A flexible, oily stretch of chain beside β-strands studded with carboxylates poses a double problem for an antibody, which must cover nonpolar side chains while leaving no buried charge without a partner. Such a site was presented by a DUF3221 domain-containing protein from Alkalibacillus. Every structure and every effect on binding described here came from computation, not experiment.

The target sequence was: MKKVIVFMIITVPLSGCGQSNQNVEDVQKVHEGTIVDKRERHDGTLQFLLVSNVEEEEIQDKSEEELISLAQDEDGAYYSVNDEKFDELSIGQKVEVIWNGNQEESNPPQRMADMIETISNP

The starting antibody Fv, numbered sequentially along each chain, was: VH: EVQLVESGGGLVQPGGSLRLSCATSGYGFLIRPLHWMRQAPGKGLEWVAGIVIYLEQTSHNQRFMDRFTISVDKSTSTAYMQMNSLRAEDTAVYYCAREKTADGDLYSSLFDVWGQGTLVTVSS VL: DIQMTQSPSSLSASVGDRVTITCRASQDIDDDLNWYQQKPGKAPKLLIYYADNLESGVPSRFSGSGSGTDYTLTISSLQPEDFATYYCQQNDELPLTFGQGTKVEIK

Predicted starting complex, target first:
Amino acid sequence: MKKVIVFMIITVPLSGCGQSNQNVEDVQKVHEGTIVDKRERHDGTLQFLLVSNVEEEEIQDKSEEELISLAQDEDGAYYSVNDEKFDELSIGQKVEVIWNGNQEESNPPQRMADMIETISNP
Amino acid sequence: EVQLVESGGGLVQPGGSLRLSCATSGYGFLIRPLHWMRQAPGKGLEWVAGIVIYLEQTSHNQRFMDRFTISVDKSTSTAYMQMNSLRAEDTAVYYCAREKTADGDLYSSLFDVWGQGTLVTVSS
Amino acid sequence: DIQMTQSPSSLSASVGDRVTITCRASQDIDDDLNWYQQKPGKAPKLLIYYADNLESGVPSRFSGSGSGTDYTLTISSLQPEDFATYYCQQNDELPLTFGQGTKVEIK
């Protein structure tokens, strides 16, 4: 039903491979929200929890369980990132995230962040 | 709050040049494509050009050939349109607009926030 | 290029009237049809996207319908703030193209 027009052939300047063989129109998604938590999974994966439509005041003094519950109610998701990007991110930042439409079916879902842009800082 | 503010319009003689600016704030400048539309006095809207900013990849309405060029300054979240070899038919209000992320998808080519517009008058 | 033809070019209506504006594309655009409202001296405002999806913050009296080449914007009960010019726009292929507009005036 929905169709995405791409201005031109999008060539992703990647040092890796695999992702460049995807149809950009079909797989690029954006998620805008506030970073409410950061974590490391048992396998070493570094993640942040992004939740739509919340302000920094709504996340202060909440436990991890309360933040997960907020994410389940408010279009939240975990995003995996590398070490450098993880260190740059702060709880309370508003960001936009590009992701490829693939997710683990947990609640909140878990995704990879392809690109992150900071909109505002706390 | 999301804002787009155009500037740089004015009166110019045929054959002249102008550079329009679109200053943006309140959203992810690099991620959301940005477009220029125009509207001649008393007429409808016309798409001029667009850019995928983080890739600096542009598309242009071929009826303007190569007379109009989009560029960006990522450090100031500002887009520009250089207009050369202006003609009387180019007289219009020029708008910049951002693409909507329709149902979370990028590259919708439809526009949820527009600037207020800047008037370009090309007259002898 | 896909040509977009709106009907009527203008209409006069009273507050409370049901208003219907049509938009015809020169080829099938697969529901890639959006509606904008523009008031004098103001930028366009998105109303409906992908034929029938209401933009956030737009009153429910606005609705869109249609498929293929024929699309309709409906205002179920016209309000004073609805007197404006309405444009359809296709986003099925480049170049993006708009209808010529429909001006809705107070009777």

Substitutions were made in the best design so far, called the baseline. Initially, heavy-chain CDR-H1 lay against the target's strands, CDR-H3 paired with the backbone at target Gln28 and Val30, and both chains held the target's N-terminal segment.

The design with heavy-chain Tyr107Gly and light-chain Tyr50Arg and Leu96Gln was a worse predicted binder than the baseline. Tyr107 had rested on target Val4 and hydrogen-bonded to Gln28, while Tyr50 had lain against target Lys2. Glycine removed a ring and arginine brought like charges together, either of which might explain why no reliable complex emerged.

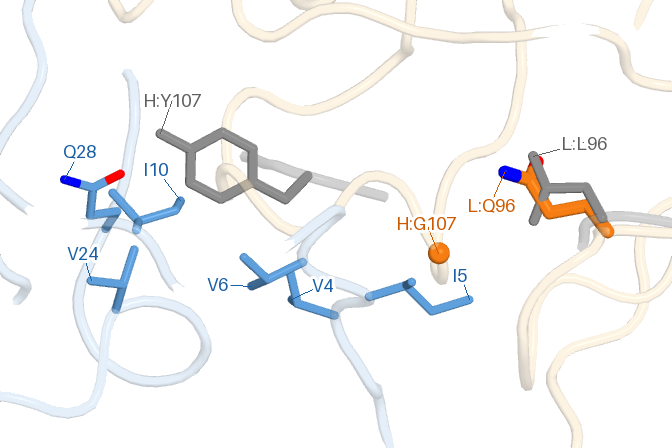
Heavy-chain Tyr107Gly and light-chain Leu96Gln overlaid on the baseline pose near target Val4, Ile5 and Gln28, with old side chains gray, new ones orange and target residues blue. The close-ups each come from a single predicted structure, whose polar contacts are dashed; some don't hold up in repeat predictions, and the text doesn't count them.

With heavy-chain Ala102His and Gly104Phe, predicted binding was reduced. Ala102 had only grazed target Lys2, but Gly104 had formed a main-chain hydrogen bond with target Val30. The new arrangement was uncertain; bulky rings may have hindered that close backbone approach.

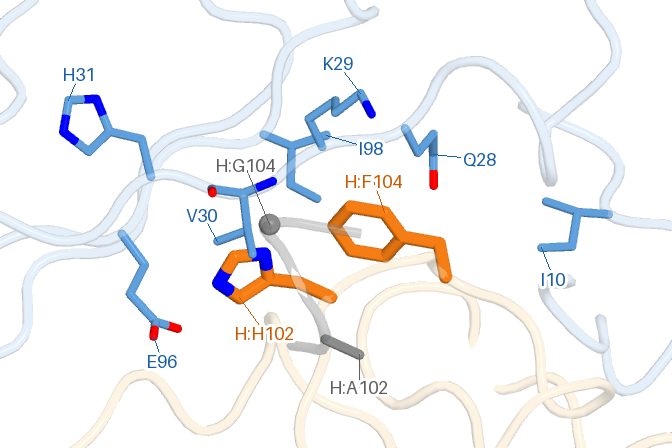
Heavy-chain Gly104Phe and Ala102His overlaid on the baseline pose near target Lys29, Val30 and His31.

The modelled interaction suffered under heavy-chain Gln57Val, Glu99Asp and Asp103Ser. Gln57 had leaned on target Met8, Glu99 had brushed Phe7, and Asp103 had lacked a steady partner. These modest contacts did not explain the loss of a dependable pose.

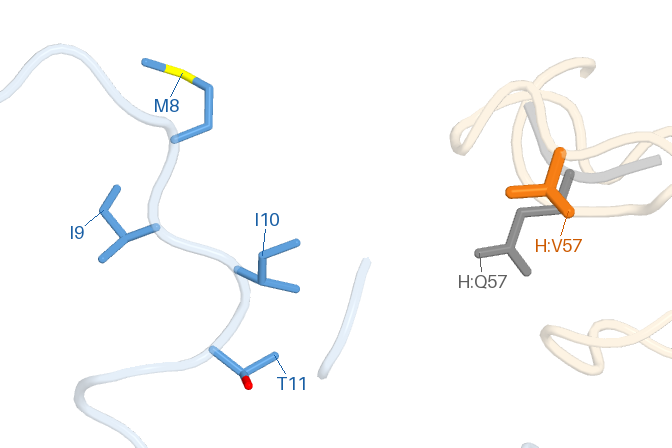
Heavy-chain Gln57Val near target Met8 and Ile9.

Under heavy-chain Phe29Asp and Asp103Glu, computed affinity moved downward. Phe29 had bonded to target Glu117 through its backbone, which aspartate could in principle also do. However, the new carboxylate might have been repelled by that glutamate, and no trustworthy pose was available to check.

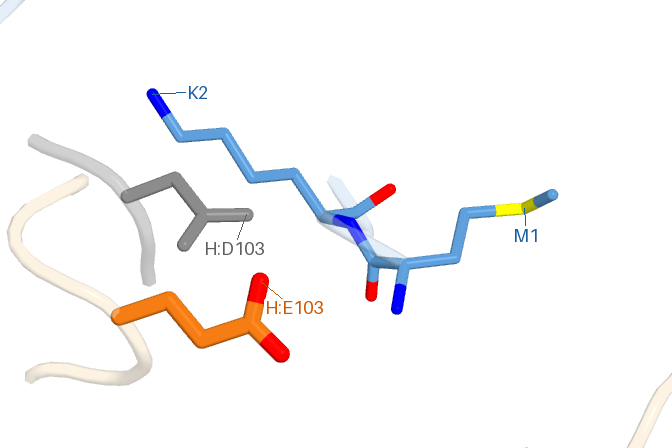
Heavy-chain Asp103Glu near target Met1 and Lys2.

As a result of heavy-chain Thr58Lys and Tyr107Lys, predicted affinity decreased. Thr58 had scarcely reached target Met8, whereas Tyr107 had engaged Val4, Ile5 and Gln28. The binding mode became uncertain. Like glycine, lysine lacked a flat aromatic face, suggesting a role for the ring, although neither replacement was tested alone.

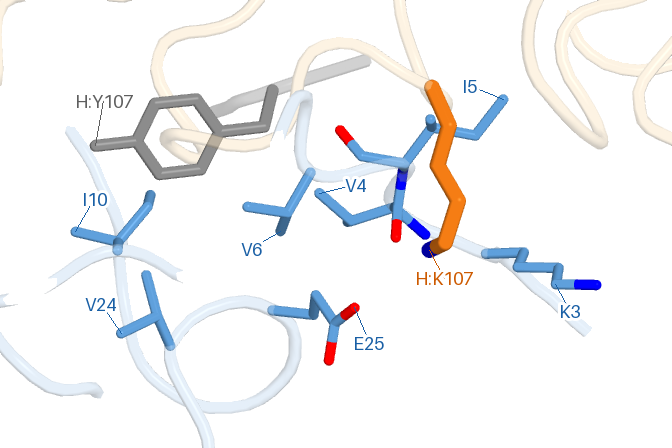
Heavy-chain Tyr107Lys overlaid on the baseline pose near target Val4 and Ile5.

Heavy-chain Ile31Arg with Ser109Leu appeared unfavorable to binding in the model, which yielded no credible complex. Ile31 had nestled among target Glu96, Ile98, Met115 and Glu117, and Ser109 had touched Ile5. Despite the nearby acids, a long, charged arginine was perhaps ill suited to a place filled by compact hydrocarbon.

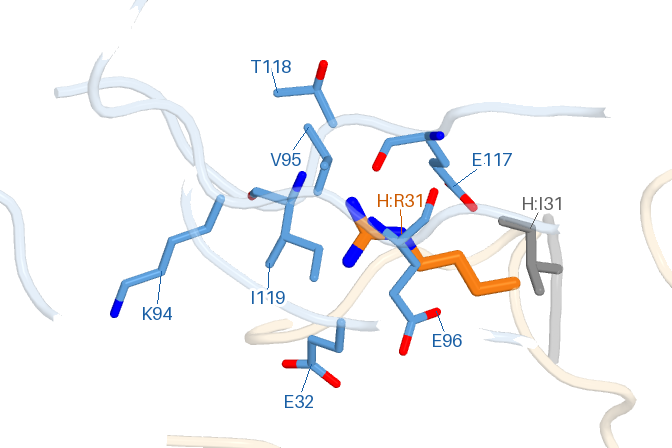
Heavy-chain Ile31Arg overlaid on the baseline pose near target Glu96 and Glu117.

The design carrying heavy-chain Tyr54Leu, Glu99Trp and Ser109Leu was predicted to bind less well. Tyr54 had covered target Ile98 and Met115. Leucine offered less surface there, while the other substitutions added bulk near target Phe7 and Ile5. With the geometry unresolved, lost coverage and crowding were both plausible.

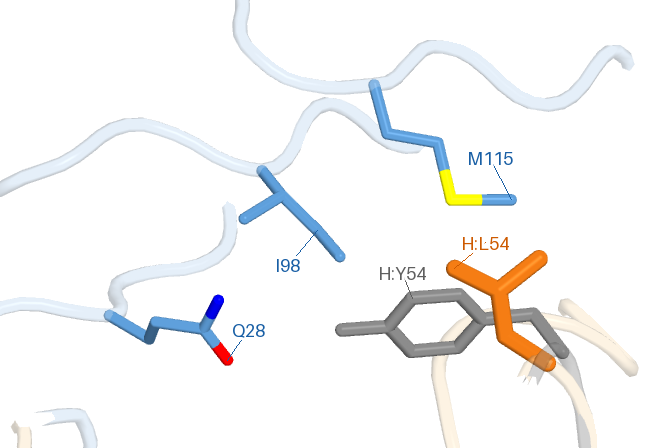
Heavy-chain Tyr54Leu overlaid on the baseline pose near target Ile98 and Met115.

With heavy-chain Leu30Met and Ser59Tyr and light-chain Leu94Asp, predicted binding was roughly maintained. Met30 preserved leucine's contacts with target Met115 and Glu117, but Tyr59 and Asp94 found no steady partners. The pose shifted, and heavy-chain His35, Val52 and Gln57 released target Phe7 and Met8. That grip seemed adjustable at little cost. The starting design remained the baseline.

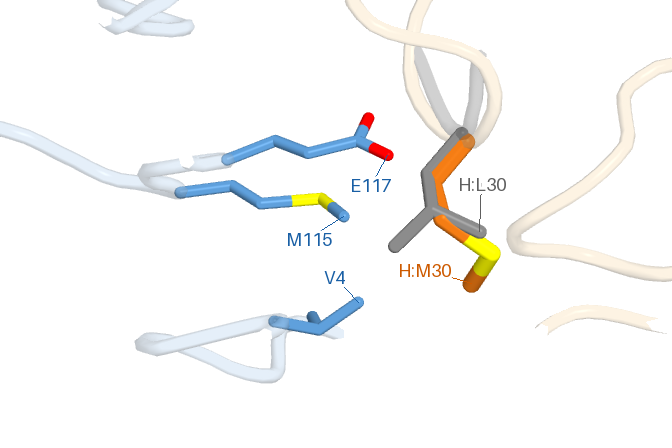
Heavy-chain Leu30Met near target Met115 and Glu117, with the old binder overlaid on the new pose.

The computed interaction benefited from heavy-chain Arg32Tyr and Val52Ser. Tyr32 exchanged arginine's salt bridges with target Glu32 and Glu96 for packing against Val30 and Glu96 and a hydrogen bond to the latter. The smaller Ser52 still touched target Phe7, perhaps leaving the segment more room to settle. Heavy-chain His35, Tyr54 and Leu55 gained contacts with target Val6, Gln28 and Phe7, respectively, while Ser59 left Phe7. Both substitutions entered the baseline.

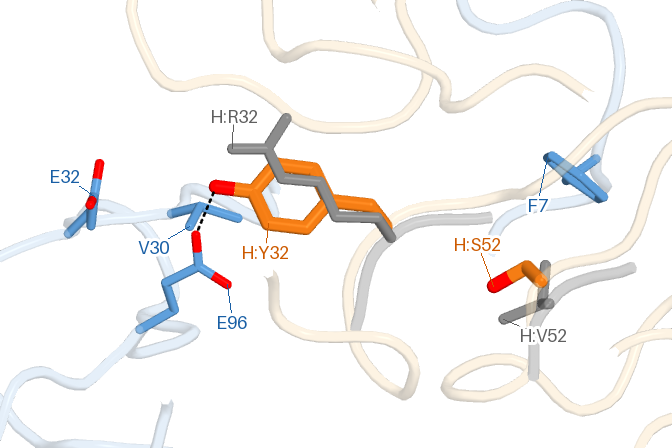
Heavy-chain Arg32Tyr and Val52Ser with target Phe7, Val30, Glu32 and Glu96.

Under heavy-chain Tyr54Val and light-chain Leu94Ser, predicted affinity fell sharply, and the complex could not be placed reliably. Tyr54 had spanned target Gln28, Ile98 and Met115, a reach that valine probably could not match. Serine also removed the hydrocarbon that Leu94 had pressed against target Ile5 and Val6.

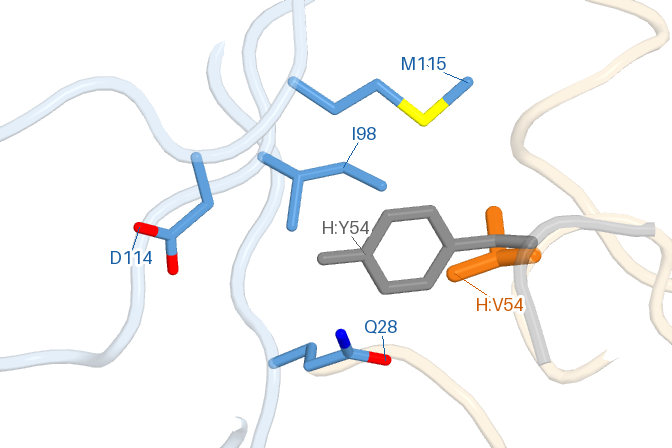
Heavy-chain Tyr54Val near target Gln28, Ile98 and Met115.

As a result of heavy-chain Ser52Asn and Ser109Tyr and light-chain Asp92Trp, modelled affinity decreased greatly. The serines had sat by target Phe7, Ile5 and Val6, and Asp92 had made a backbone hydrogen bond to target Lys3. Each replacement was larger, so crowding of the N-terminal segment was a possible cause, though no firm pose confirmed it.

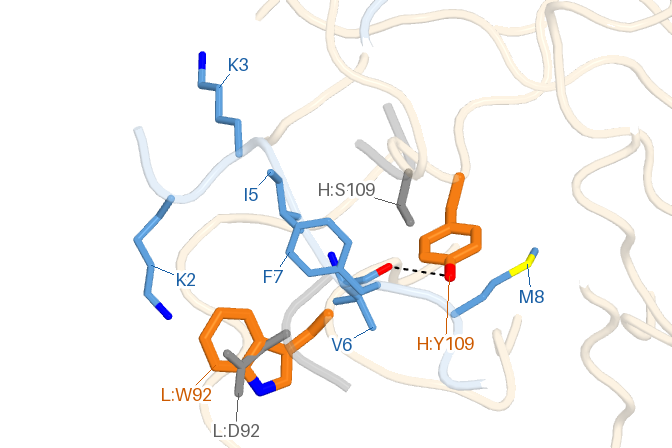
Heavy-chain Ser109Tyr and light-chain Asp92Trp near target Lys3, Ile5 and Val6.

Heavy-chain Tyr27Asn and Ile51Trp with light-chain Leu96Ala seemed highly unfavorable to predicted binding, leaving the pose in doubt. Tyr27 and Ile51 had only skirted the target, but Leu96 had supported target Ile5 and Val6. Alanine may have left a gap there, or tryptophan may have distorted CDR-H2.

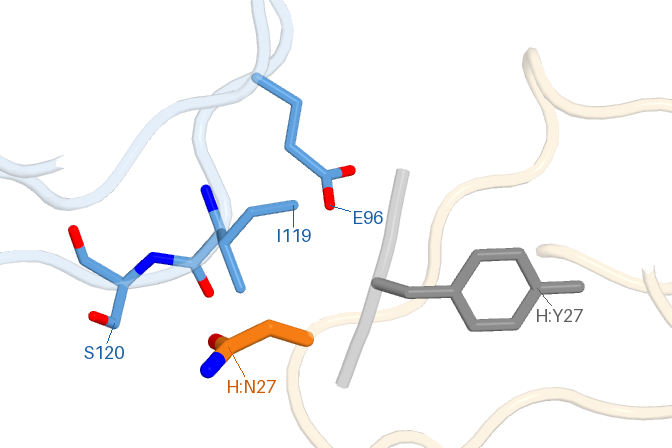
Heavy-chain Tyr27Asn overlaid on the baseline pose near target Glu96 and Ile119.

The design with heavy-chain Leu30Gln and Asp105Glu and light-chain Asn91Arg was a far better predicted binder. Gln30 hydrogen-bonded to target Glu117, giving up leucine's contact with Met115. The longer Glu105 kept the salt bridge to target Lys29 and now lay against that residue instead of Met1. Arg91 reached the backbone of target Lys3, whereas asparagine had merely grazed Ile5. Longer polar side chains apparently outweighed the loss of heavy-chain Phe29's bond to Glu117 and of the Leu55 and Gln57 contacts with Phe7. All three were carried forward, their individual contributions unknown.

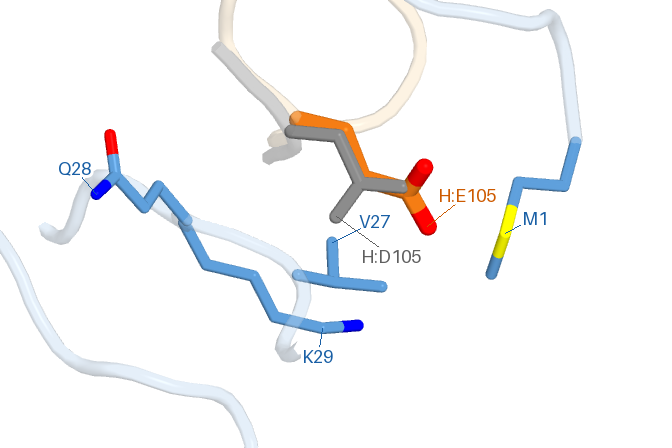
Heavy-chain Asp105Glu near target Met1, Val27 and Lys29.

With heavy-chain Tyr32Arg and light-chain Leu94Ser, predicted binding was enhanced. The restored Arg32 again bridged target Glu32 and Glu96, while Ser94 surrendered most of leucine's contact with Ile5 and Val6. Heavy-chain Phe29 regained its bond to target Glu117, and Gln30 switched to a backbone bond there and met Met115. This became the baseline. In hindsight, Val52Ser may have driven the earlier gain alongside Arg32Tyr, and Tyr54Val the loss alongside Leu94Ser, although the backgrounds differed.

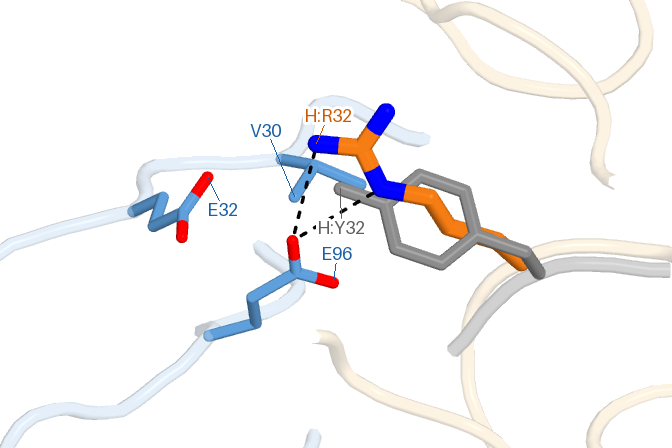
Heavy-chain Tyr32Arg near target Val30, Glu32 and Glu96.

The modelled interaction suffered severely under heavy-chain Ile31Leu and Glu105Asp, and no convincing pose survived. Ile31 had fitted among target Val30, Glu96, Ile98, Met115 and Glu117, while Glu105 had stretched across Met1, Val27 and Lys29. Aspartate had paired with Lys29 in earlier baselines, casting suspicion on leucine's different branching, but the shorter acid might also have mattered.

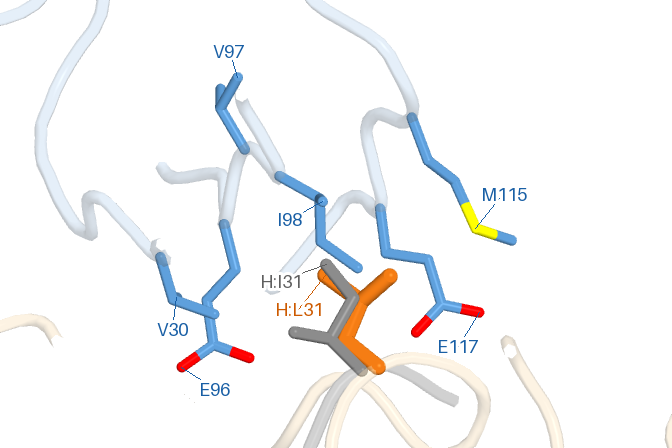
Heavy-chain Ile31Leu among target Val30, Ile98, Met115 and Glu117.

The best design overall carried heavy-chain Leu30Gln, Val52Ser and Asp105Glu and light-chain Asn91Arg and Leu94Ser. It had a confidently modelled interface and was predicted to bind far better than the starting antibody.

Its sequence was: VH: EVQLVESGGGLVQPGGSLRLSCATSGYGFQIRPLHWMRQAPGKGLEWVAGISIYLEQTSHNQRFMDRFTISVDKSTSTAYMQMNSLRAEDTAVYYCAREKTADGELYSSLFDVWGQGTLVTVSS VL: DIQMTQSPSSLSASVGDRVTITCRASQDIDDDLNWYQQKPGKAPKLLIYYADNLESGVPSRFSGSGSGTDYTLTISSLQPEDFATYYCQQRDESPLTFGQGTKVEIK

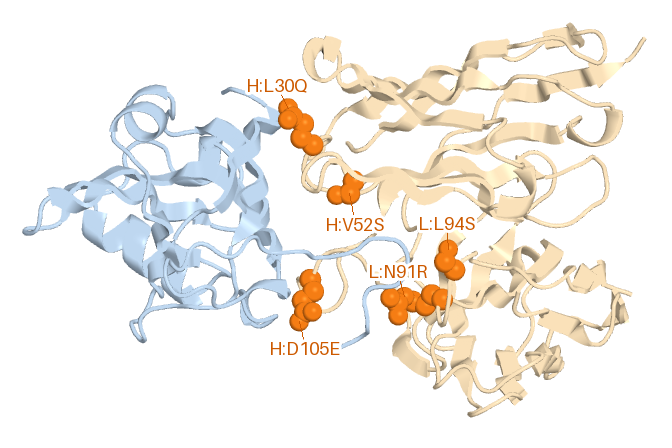
The final complex, with the target pale blue, the binder pale orange and side chains that differ from the start as orange spheres.

On the target's strands, the predictions favored heavy-chain Ile31 and aromatic Tyr54 over Ile98 and Met115, ringed by polar partners: heavy-chain Gln30 at Glu117, Arg32 at Glu32 and Glu96, and Glu105 at Lys29. Heavy-chain Gly104 and Leu106 supplied backbone pairing. Along the target's N-terminal segment, they favored the ring of heavy-chain Tyr107, a small residue at heavy-chain 52, nonpolar light-chain Leu96, and light-chain Arg91 and Asp92 to hold Lys3. Because substitutions always came in groups, the cautions were inferences: avoid reshaping heavy-chain Ile31, removing the rings at heavy-chain 54 and 107, or adding bulk at heavy-chain 104 and 109.